The target was a galectin from Bifurcata.

Target sequence: MECGVVATHLKVCPGEAVQVEGKILPGCKGFEVNLGKNCENLVLHFNPRFDCKGDANTIVCNSRRDGVWEDEERDTHFPFEQDSNFKVSFTFDTSEIKVKLEDGHEIPFPNRLGLDVLEYVAVEGDFKIQVLRFA

Starting minibinder sequence: DDDDDEKEFIIIFSGDKDDPVDIKLKDKDGDEETYRFKIEYEDDKVKVYAYDPDGDELEESDAVVAKYNDEDNLVEIYFYGYDDED

Co-folded model of the target and the binder:
């Protein structure tokens, strides 16, 4: 199922977090959480891949500047399962976004764009969102 | 509807937020709906207004319910039935 949620006009300031909860669908190949200014300017593209784009059970993170993807970073710590619930938290700061997975694993990702505020959050892919929390 | 276990989608904001927020939902058929929510404060009361894409205020409905949780100072917006799966 290709459901999605896009939240705009947000004002997520440094020190605040975005929390996403939901259910990964059976047969999910991947899903993504995108955080930034808009769809063309992302501080973080967070993309767990079960089996897509040549990756297996790998978290791919990137940034996007004026519509151009930058350098990918990969993490093979993959505490996700198809057909199961998950939670992830994104703590925003001027130097980085810190991703916190449910098992306590943390992934720091540099704020390459240097944004002082997040205005855009999107959750897309083979995933049913249940909670979107702005703290 | 007696199926309150169909927990839909919940968006939660701090009760201190005062800017409008746009939420676009895309269902499994590719249909999109956009909502604009504005949170206002009046004498310790919090009101949440919802608007359609044309800027007209939405009538109160069972599909979109906004609540203020004063214990935690949170605004909670529930979307029922947008993705009605068991």
């Amino acid at each position: 199922m290709e459901c999605g949620v896009v939240a705009t006009h947000l004002k997520v300031c440094p020190g605040e977090a975005v929390q996403v909860e939901g259910k990964i669908l059976p047969g999910c190949k991947g899903f993504e959480v995108n955080l930034g200014k808009n769809c063309e300017n992302l501080v973080l593209h967070f993309n767990p891949r079960f089996d897509c784009k040549g990756d297996a059970n790998t978290i791919v993170c990137n940034s996007r500047r004026d519509g151009v993807w930058e350098d990918e970073e990969r993490d093979t710590h993959f505490p996700f399962e198809q057909d199961s619930n998950f939670k992830v938290s994104f703590t925003f700061d001027t130097s980085e976004i810190k991703v916190k997975l449910e098992d306590g694993h943390e992934i720091p990702f540099p704020n390459r764009l240097g944004l002082d505020v997040l205005e855009y959050v999107a959750v897309e892919g083979d995933f049913k969102i249940q909670v979107l929390r702005f703290a | 509807d007696d199926d309150d276990d169909e927990k839909e989608f919940i968006i939660i904001f701090s009760g201190d937020k005062d800017d409008p927020v746009d939420i676009k939902l895309k269902d499994k058929d590719g249909d999109e709906e956009t909502y604009r929510f504005k949170i206002e404060y009046e004498d310790d009361k919090v009101k949440v207004y919802a608007y359609d894409p044309d800027g007209d205020e939405l009538e109160e409905s069972d599909a979109v319910v906004a609540k203020y949780n004063d214990e935690d100072n949170l605004v909670e917006i529930y979307f029922y039935g947008y993705d009605d799966e068991d």

All structures and outcomes described here were predicted by a model, and none was measured in an experiment.

## Variant 1

The first variant introduced D18Q, L74E and D83Y into the binder, and was predicted to bind better than the starting design. Asp83 had only grazed the target's Lys128, whereas Tyr83 lay against its Cys3, Lys128 and Ile129 and hydrogen-bonded to the Ile129 backbone. Tyrosine suits such a site because it combines a broad ring with a polar tip.

In another binder loop, Gln18 reached the backbone of the target's Lys11, and on strand 6, Glu74 formed a salt bridge with the target's Arg133. Any of these could have contributed. All three changes were carried forward in the current lead.

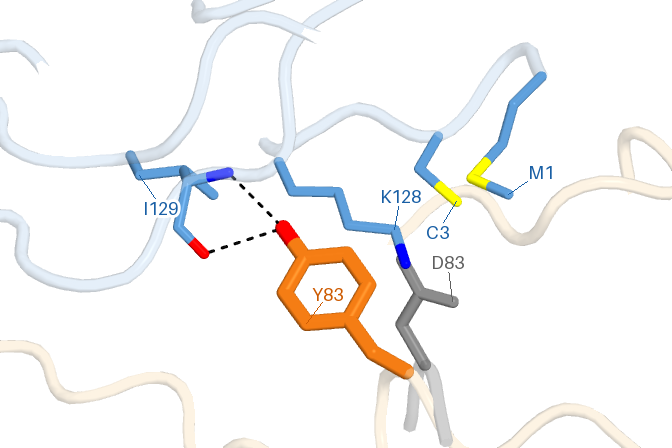
D83Y near the target's Met1, Cys3, Lys128 and Ile129, with the old side chain in gray, the new one in orange and target residues in blue. Here and below, any dashes link polar atoms that lie close in one sampled model; the text goes by what most predictions agree on, which may be fewer bonds.

## Variant 2

With K24S, R36L and Y83R, predicted affinity decreased. On binder strand 2, Ser24 kept the backbone hydrogen bond to the target's Val6 but lost lysine's side-chain packing there. Leu36 gave up a marginal contact with the target's His9. Arg83 made none of tyrosine's contacts, perhaps because a flexible cation sits poorly beside the target's Lys128. The current lead stayed.

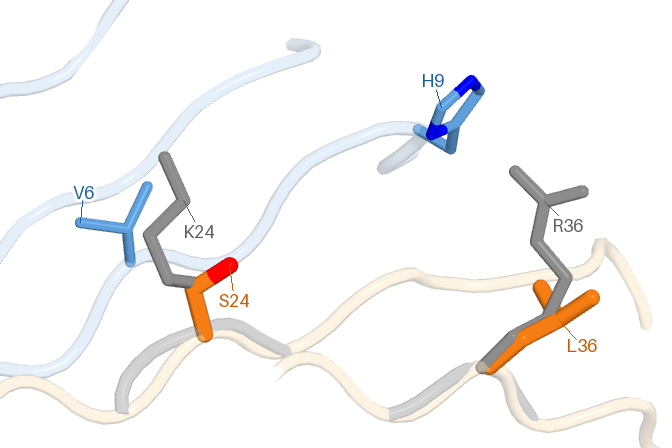
K24S and R36L, shown with the target's Val6 and His9.

## Variant 3

D16M and K24T together were predicted to be beneficial. The binder's loop residue Asp16 had made no lasting contact, but Met16 rested against the target's Glu16, Phe134 and Ala135. A flexible, uncharged side chain plausibly suited this partly nonpolar patch better than an acid next to a glutamate.

Thr24, a good strand former, kept only the backbone bond to the target's Val6. Elsewhere, binder Lys26 gained a salt bridge to target Glu124, and binder Arg36 a hydrogen bond to target His9. This variant became the current lead.

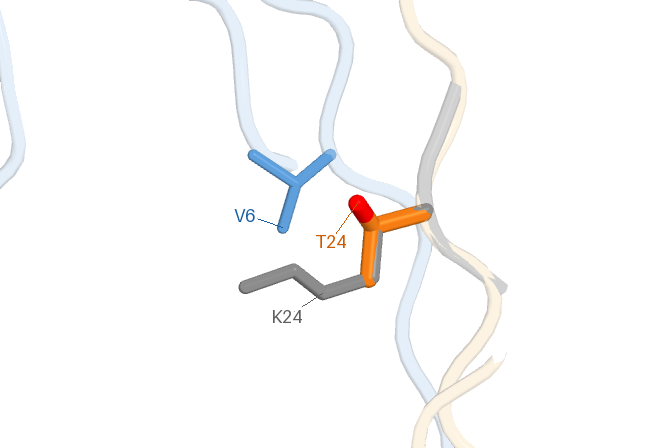
K24T beside the target's Val6.

## Variant 4

The model rated the combination of E8L, F9K, I10V and K26R more likely to bind. Binder strand 1 slipped by one residue along the target. Lys9 took over Ile10's backbone hydrogen bonds to the target's Gln130 and Leu132, while Ile11 replaced Ile12 in pairing with Leu132.

Leu8, unlike the glutamate before it, nestled against the target's Val5 and Ile129, a hydrophobic patch that binder Phe9 had covered. Val10 met the target's Phe134, and Arg26 preserved lysine's contacts with the target's Gly4 and Glu124. The new alignment may have fitted better, though no single change could be credited. All four entered the current lead.

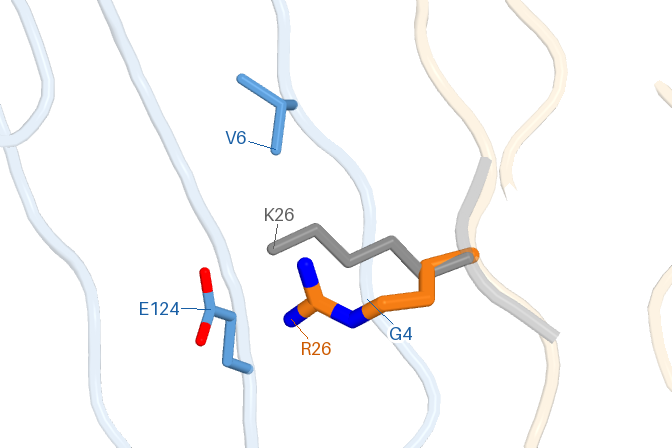
K26R with the target's Gly4, Val6 and Glu124.

## Variant 5

I11L, I12A, Q18E and Y82P were expected to hurt greatly. On strand 1, Leu11 kept isoleucine's contacts, and Ala12 even settled closer to the target's Phe134. The losses lay in the binder's loops. Glu18 let go of the target's Lys11, and Pro82 lost tyrosine's hydrogen bond to the target's Gly4 and its packing against Val5. Binder Met16 also shed most of its contacts. These losses probably outweighed the gains, and the variant was dropped.

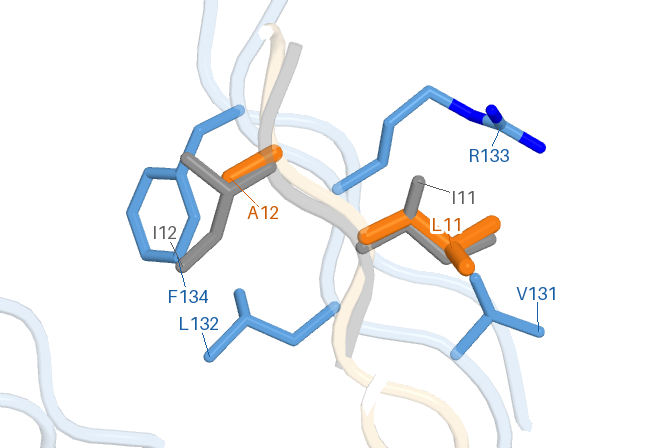
I11L and I12A alongside the target's Val131, Leu132, Arg133 and Phe134.

## Variant 6

The set D4P, K7E and F13D was predicted to be neutral, so the current lead remained. Binder positions 4 and 7 had only brushed the target around Gln130. At the end of strand 1, Asp13 kept both the backbone bond to the target's Phe134 and the contact with Ala135, suggesting that the aromatic ring was dispensable.

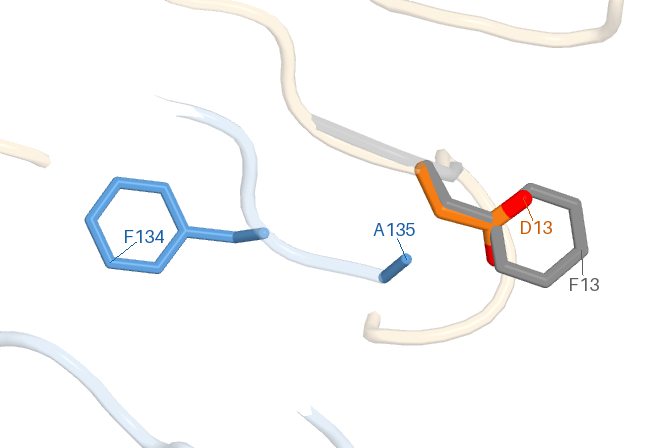
F13D next to the target's Phe134 and Ala135.

## Variant 7

Predicted affinity hardly moved with F13N, K28R and R36S. Asn13 lost contact with the target's Ala135 but held the backbone bond to Phe134, which needs no particular side chain. Arg28, like lysine, only skimmed the target's Met1 and Cys3. Ser36 lost arginine's hydrogen bond to the target's His9, which thus appeared nonessential. Nothing was carried forward.

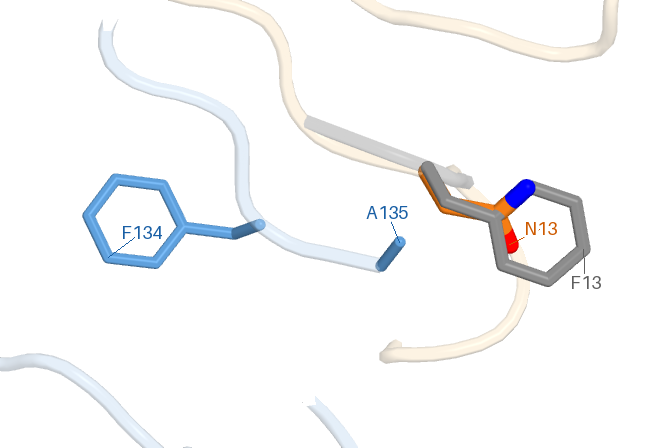
F13N with the target's Phe134 and Ala135.

## Variant 8

A variant carrying L8E, M16D and R26K was far less likely to bind, by the model. Glu8 left the target's hydrophobic Val5 and Ile129, Asp16 lost all of methionine's contacts, and Lys26 made no salt bridge to the target's Glu124. The binder shifted, with Val10 replacing Lys9 in backbone pairing with the target's Gln130. Putting acids where nonpolar side chains had been buried was a plausible cause, and the current lead was kept.

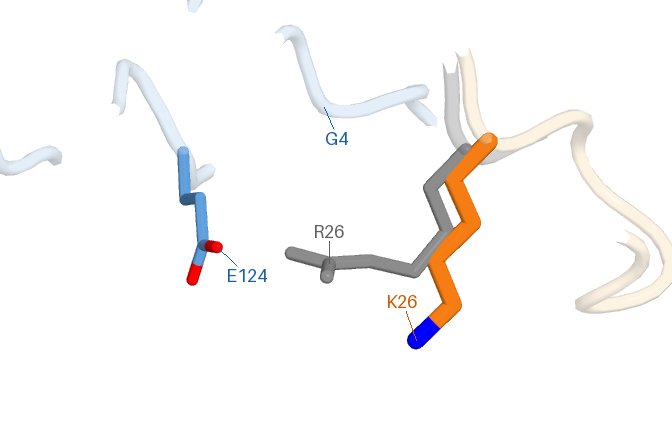
R26K near the target's Gly4 and Glu124.

## Variant 9

Next came F13L, M16I, T24I and Y83H, which were predicted to be deleterious. Leu13 and His83 reproduced their predecessors' contacts, and Ile24 added packing against the target's Val6. The shorter, branched Ile16 missed the target's Val12, while binder Asp22 and Arg36 loosened their hold on target His9. These modest differences did not clearly explain the result. The variant was set aside.

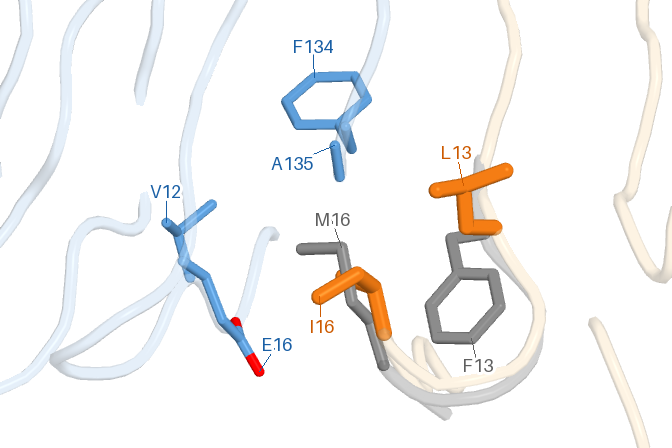
M16I and F13L with the target's Val12, Glu16, Phe134 and Ala135.

## Variant 10

P20S with V48I was predicted to bind about as well as the current lead, which stayed. Binder loop position 20 remained at the fringe, near the target's His9, and position 48 on strand 4 had no stable target contact with either side chain. Hydrogen bonds from binder Asp5 to target Gln130 and from binder Arg36 to target His9 disappeared at no evident cost.

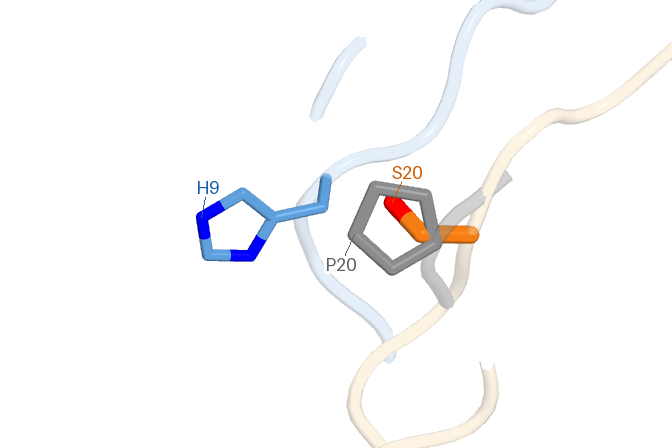
P20S beside the target's His9.

## Variant 11

Pairing K7E with E76Q gave a design predicted to bind worse. Glu7 only glanced the target's Lys128, and position 76 on strand 6 had no lasting contact before or after. Binder Asp5 lost its hydrogen bond to the target's Gln130, but that had been tolerated in variant 10, as K7E had in variant 6. The contacts left this outcome unexplained, and neither change was kept.

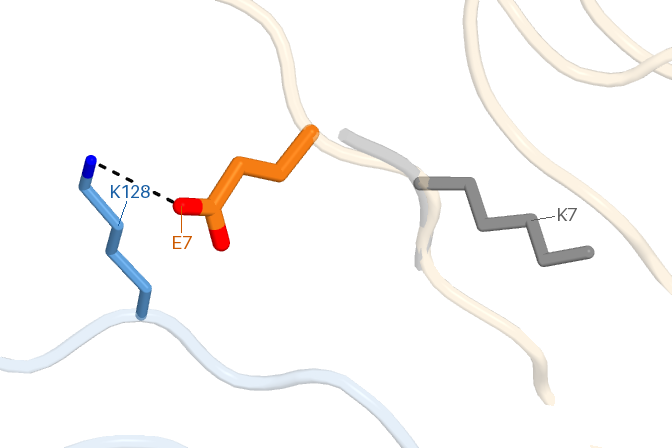
K7E near the target's Lys128.

## Variant 12

L8I, I23V, R26K and K28V left predicted affinity essentially unchanged. Ile8 covered the target's Val5 and Ile129 as leucine had. The smaller Val23 lost the target's Ala7, while Val28 gained contact with its Cys3. Lys26 retained the salt bridge to the target's Glu124 this time, so R26K alone was unlikely to explain variant 8. The current lead was not replaced.

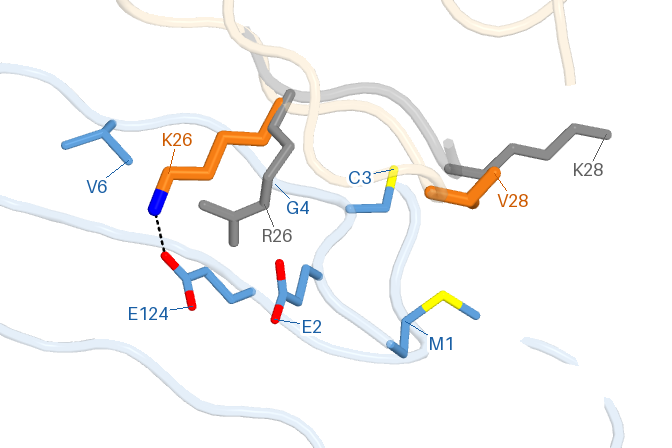
R26K and K28V with the target's Met1, Glu2, Cys3, Gly4, Val6 and Glu124.

## Variant 13

Under D5T, M16I, D22S and Y83F, predicted affinity decreased sharply. Thr5, in the binder's first helix, lost the hydrogen bond to the target's Gln130, and Ile16 again missed its Val12. Ser22 kept the hydrogen bonds to the target's Thr8 and His9 but no longer lay against His9.

Phe83 lost all steady contact. Since histidine had stayed in place, a hydrogen-bonding group probably helps hold this ring at the target's Ile129. Binder strand 1 also slipped, taking Leu8 off its hydrophobic patch. The changes were discarded.

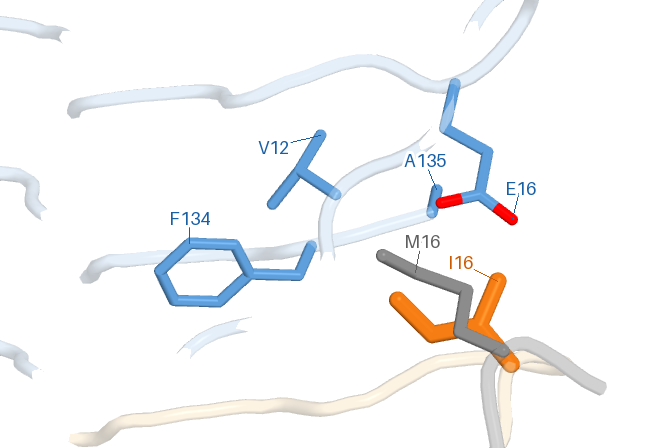
M16I with the target's Val12, Glu16, Phe134 and Ala135.

## Variant 14

The changes L8A, I12L and Y82M were predicted to be strongly deleterious. Ala8 was apparently too small to cover the target's Val5 and Ile129. Met82 still touched the target's Val5 but, lacking tyrosine's hydroxyl, made no hydrogen bond to its Gly4. Leu12 gained packing against the target's Phe134, while binder Met16 withdrew from target Val12 and Glu16. The current lead stood.

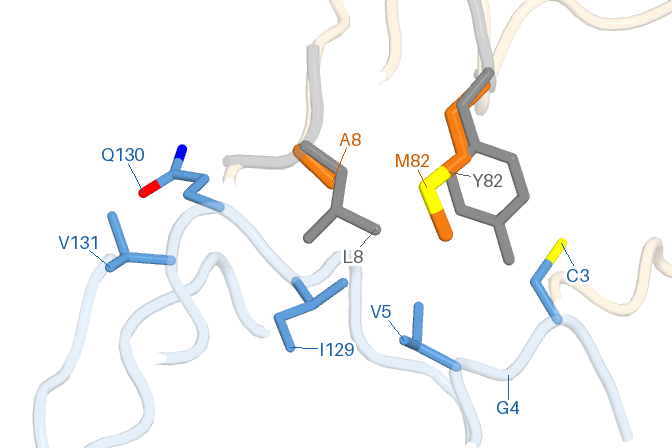
Y82M and L8A with the target's Cys3, Gly4, Val5, Ile129, Gln130 and Val131.

## Variant 15

Combining L8A, Q18H and D22N produced a variant predicted to bind much worse. Ala8 again vacated the hydrophobic patch, and His18 lost glutamine's hold on the target's Lys11. Asn22 preserved aspartate's contacts with the target's Thr8 and His9, making it a less likely cause. The recurring loss at binder position 8 suggested that nonpolar bulk mattered there, although it was never tested alone. None of these changes was adopted.

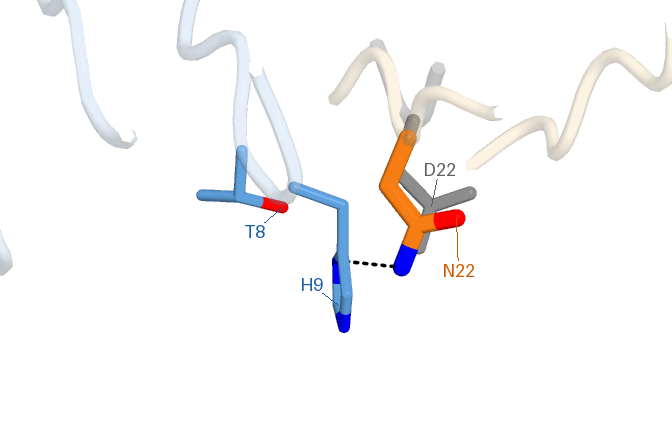
D22N beside the target's Thr8 and His9.

## Variant 16

V10I and M16N were expected neither to help nor to hurt. The larger Ile10 touched the target's Leu132 as well as Phe134. Asn16 stayed against the target's Glu16 and traded methionine's other contacts for a hydrogen bond to the Ala135 backbone. An uncharged polar residue therefore seemed workable here, unless Ile10 masked a loss. The current lead was retained.

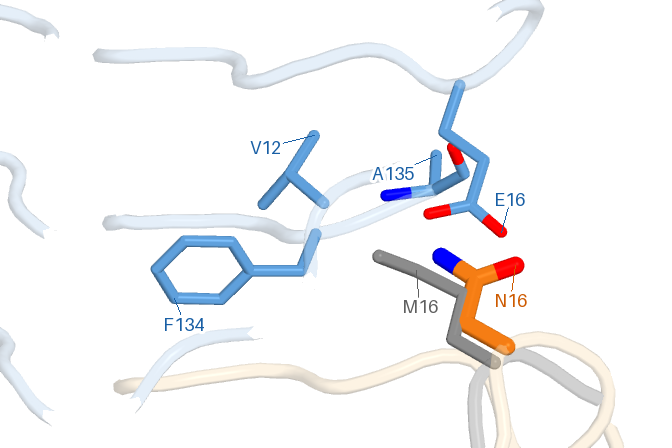
M16N with the target's Val12, Glu16, Phe134 and Ala135.

## The best design

Variant 4 was the best overall, carrying E8L, F9K, I10V, D16M, D18Q, K24T, K26R, L74E and D83Y. It was predicted to bind far better than the start, with a confidently modelled interface.

Final sequence: DDDDDEKLKVIIFSGMKQDPVDITLRDKDGDEETYRFKIEYEDDKVKVYAYDPDGDELEESDAVVAKYNDEDNEVEIYFYGYYDED

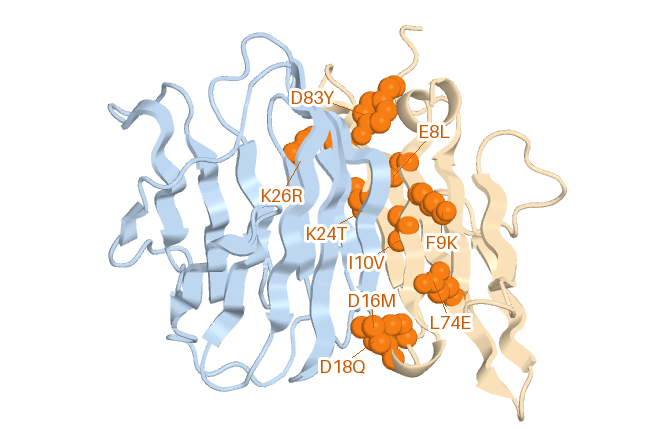
The final complex, with the target in pale blue, the binder in pale orange and side chains that differ from the start as orange spheres.

## What this target wants

The predictions favored a binder that pairs its backbone with both terminal strands of the target. Binder positions 9, 11 and 13 bonded to target Gln130, Leu132 and Phe134, and binder positions 22, 24 and 26 to target Thr8, Val6 and Gly4.

Among binder side chains, the model favored leucine or isoleucine at 8 to cover target Val5 and Ile129, and methionine, or possibly asparagine, at 16 near target Ala135. It also favored glutamine at 18 for target Lys11, a positive charge at 26 for target Glu124, and tyrosines at 82 and 83 to combine packing with hydrogen bonds to the target backbone. Binder position 13 tolerated polar replacements.

The predictions argued against alanine or glutamate at binder position 8, aspartate or isoleucine at 16, and replacing Gln18 or either tyrosine. Because changes always came in groups, these preferences remain inferences.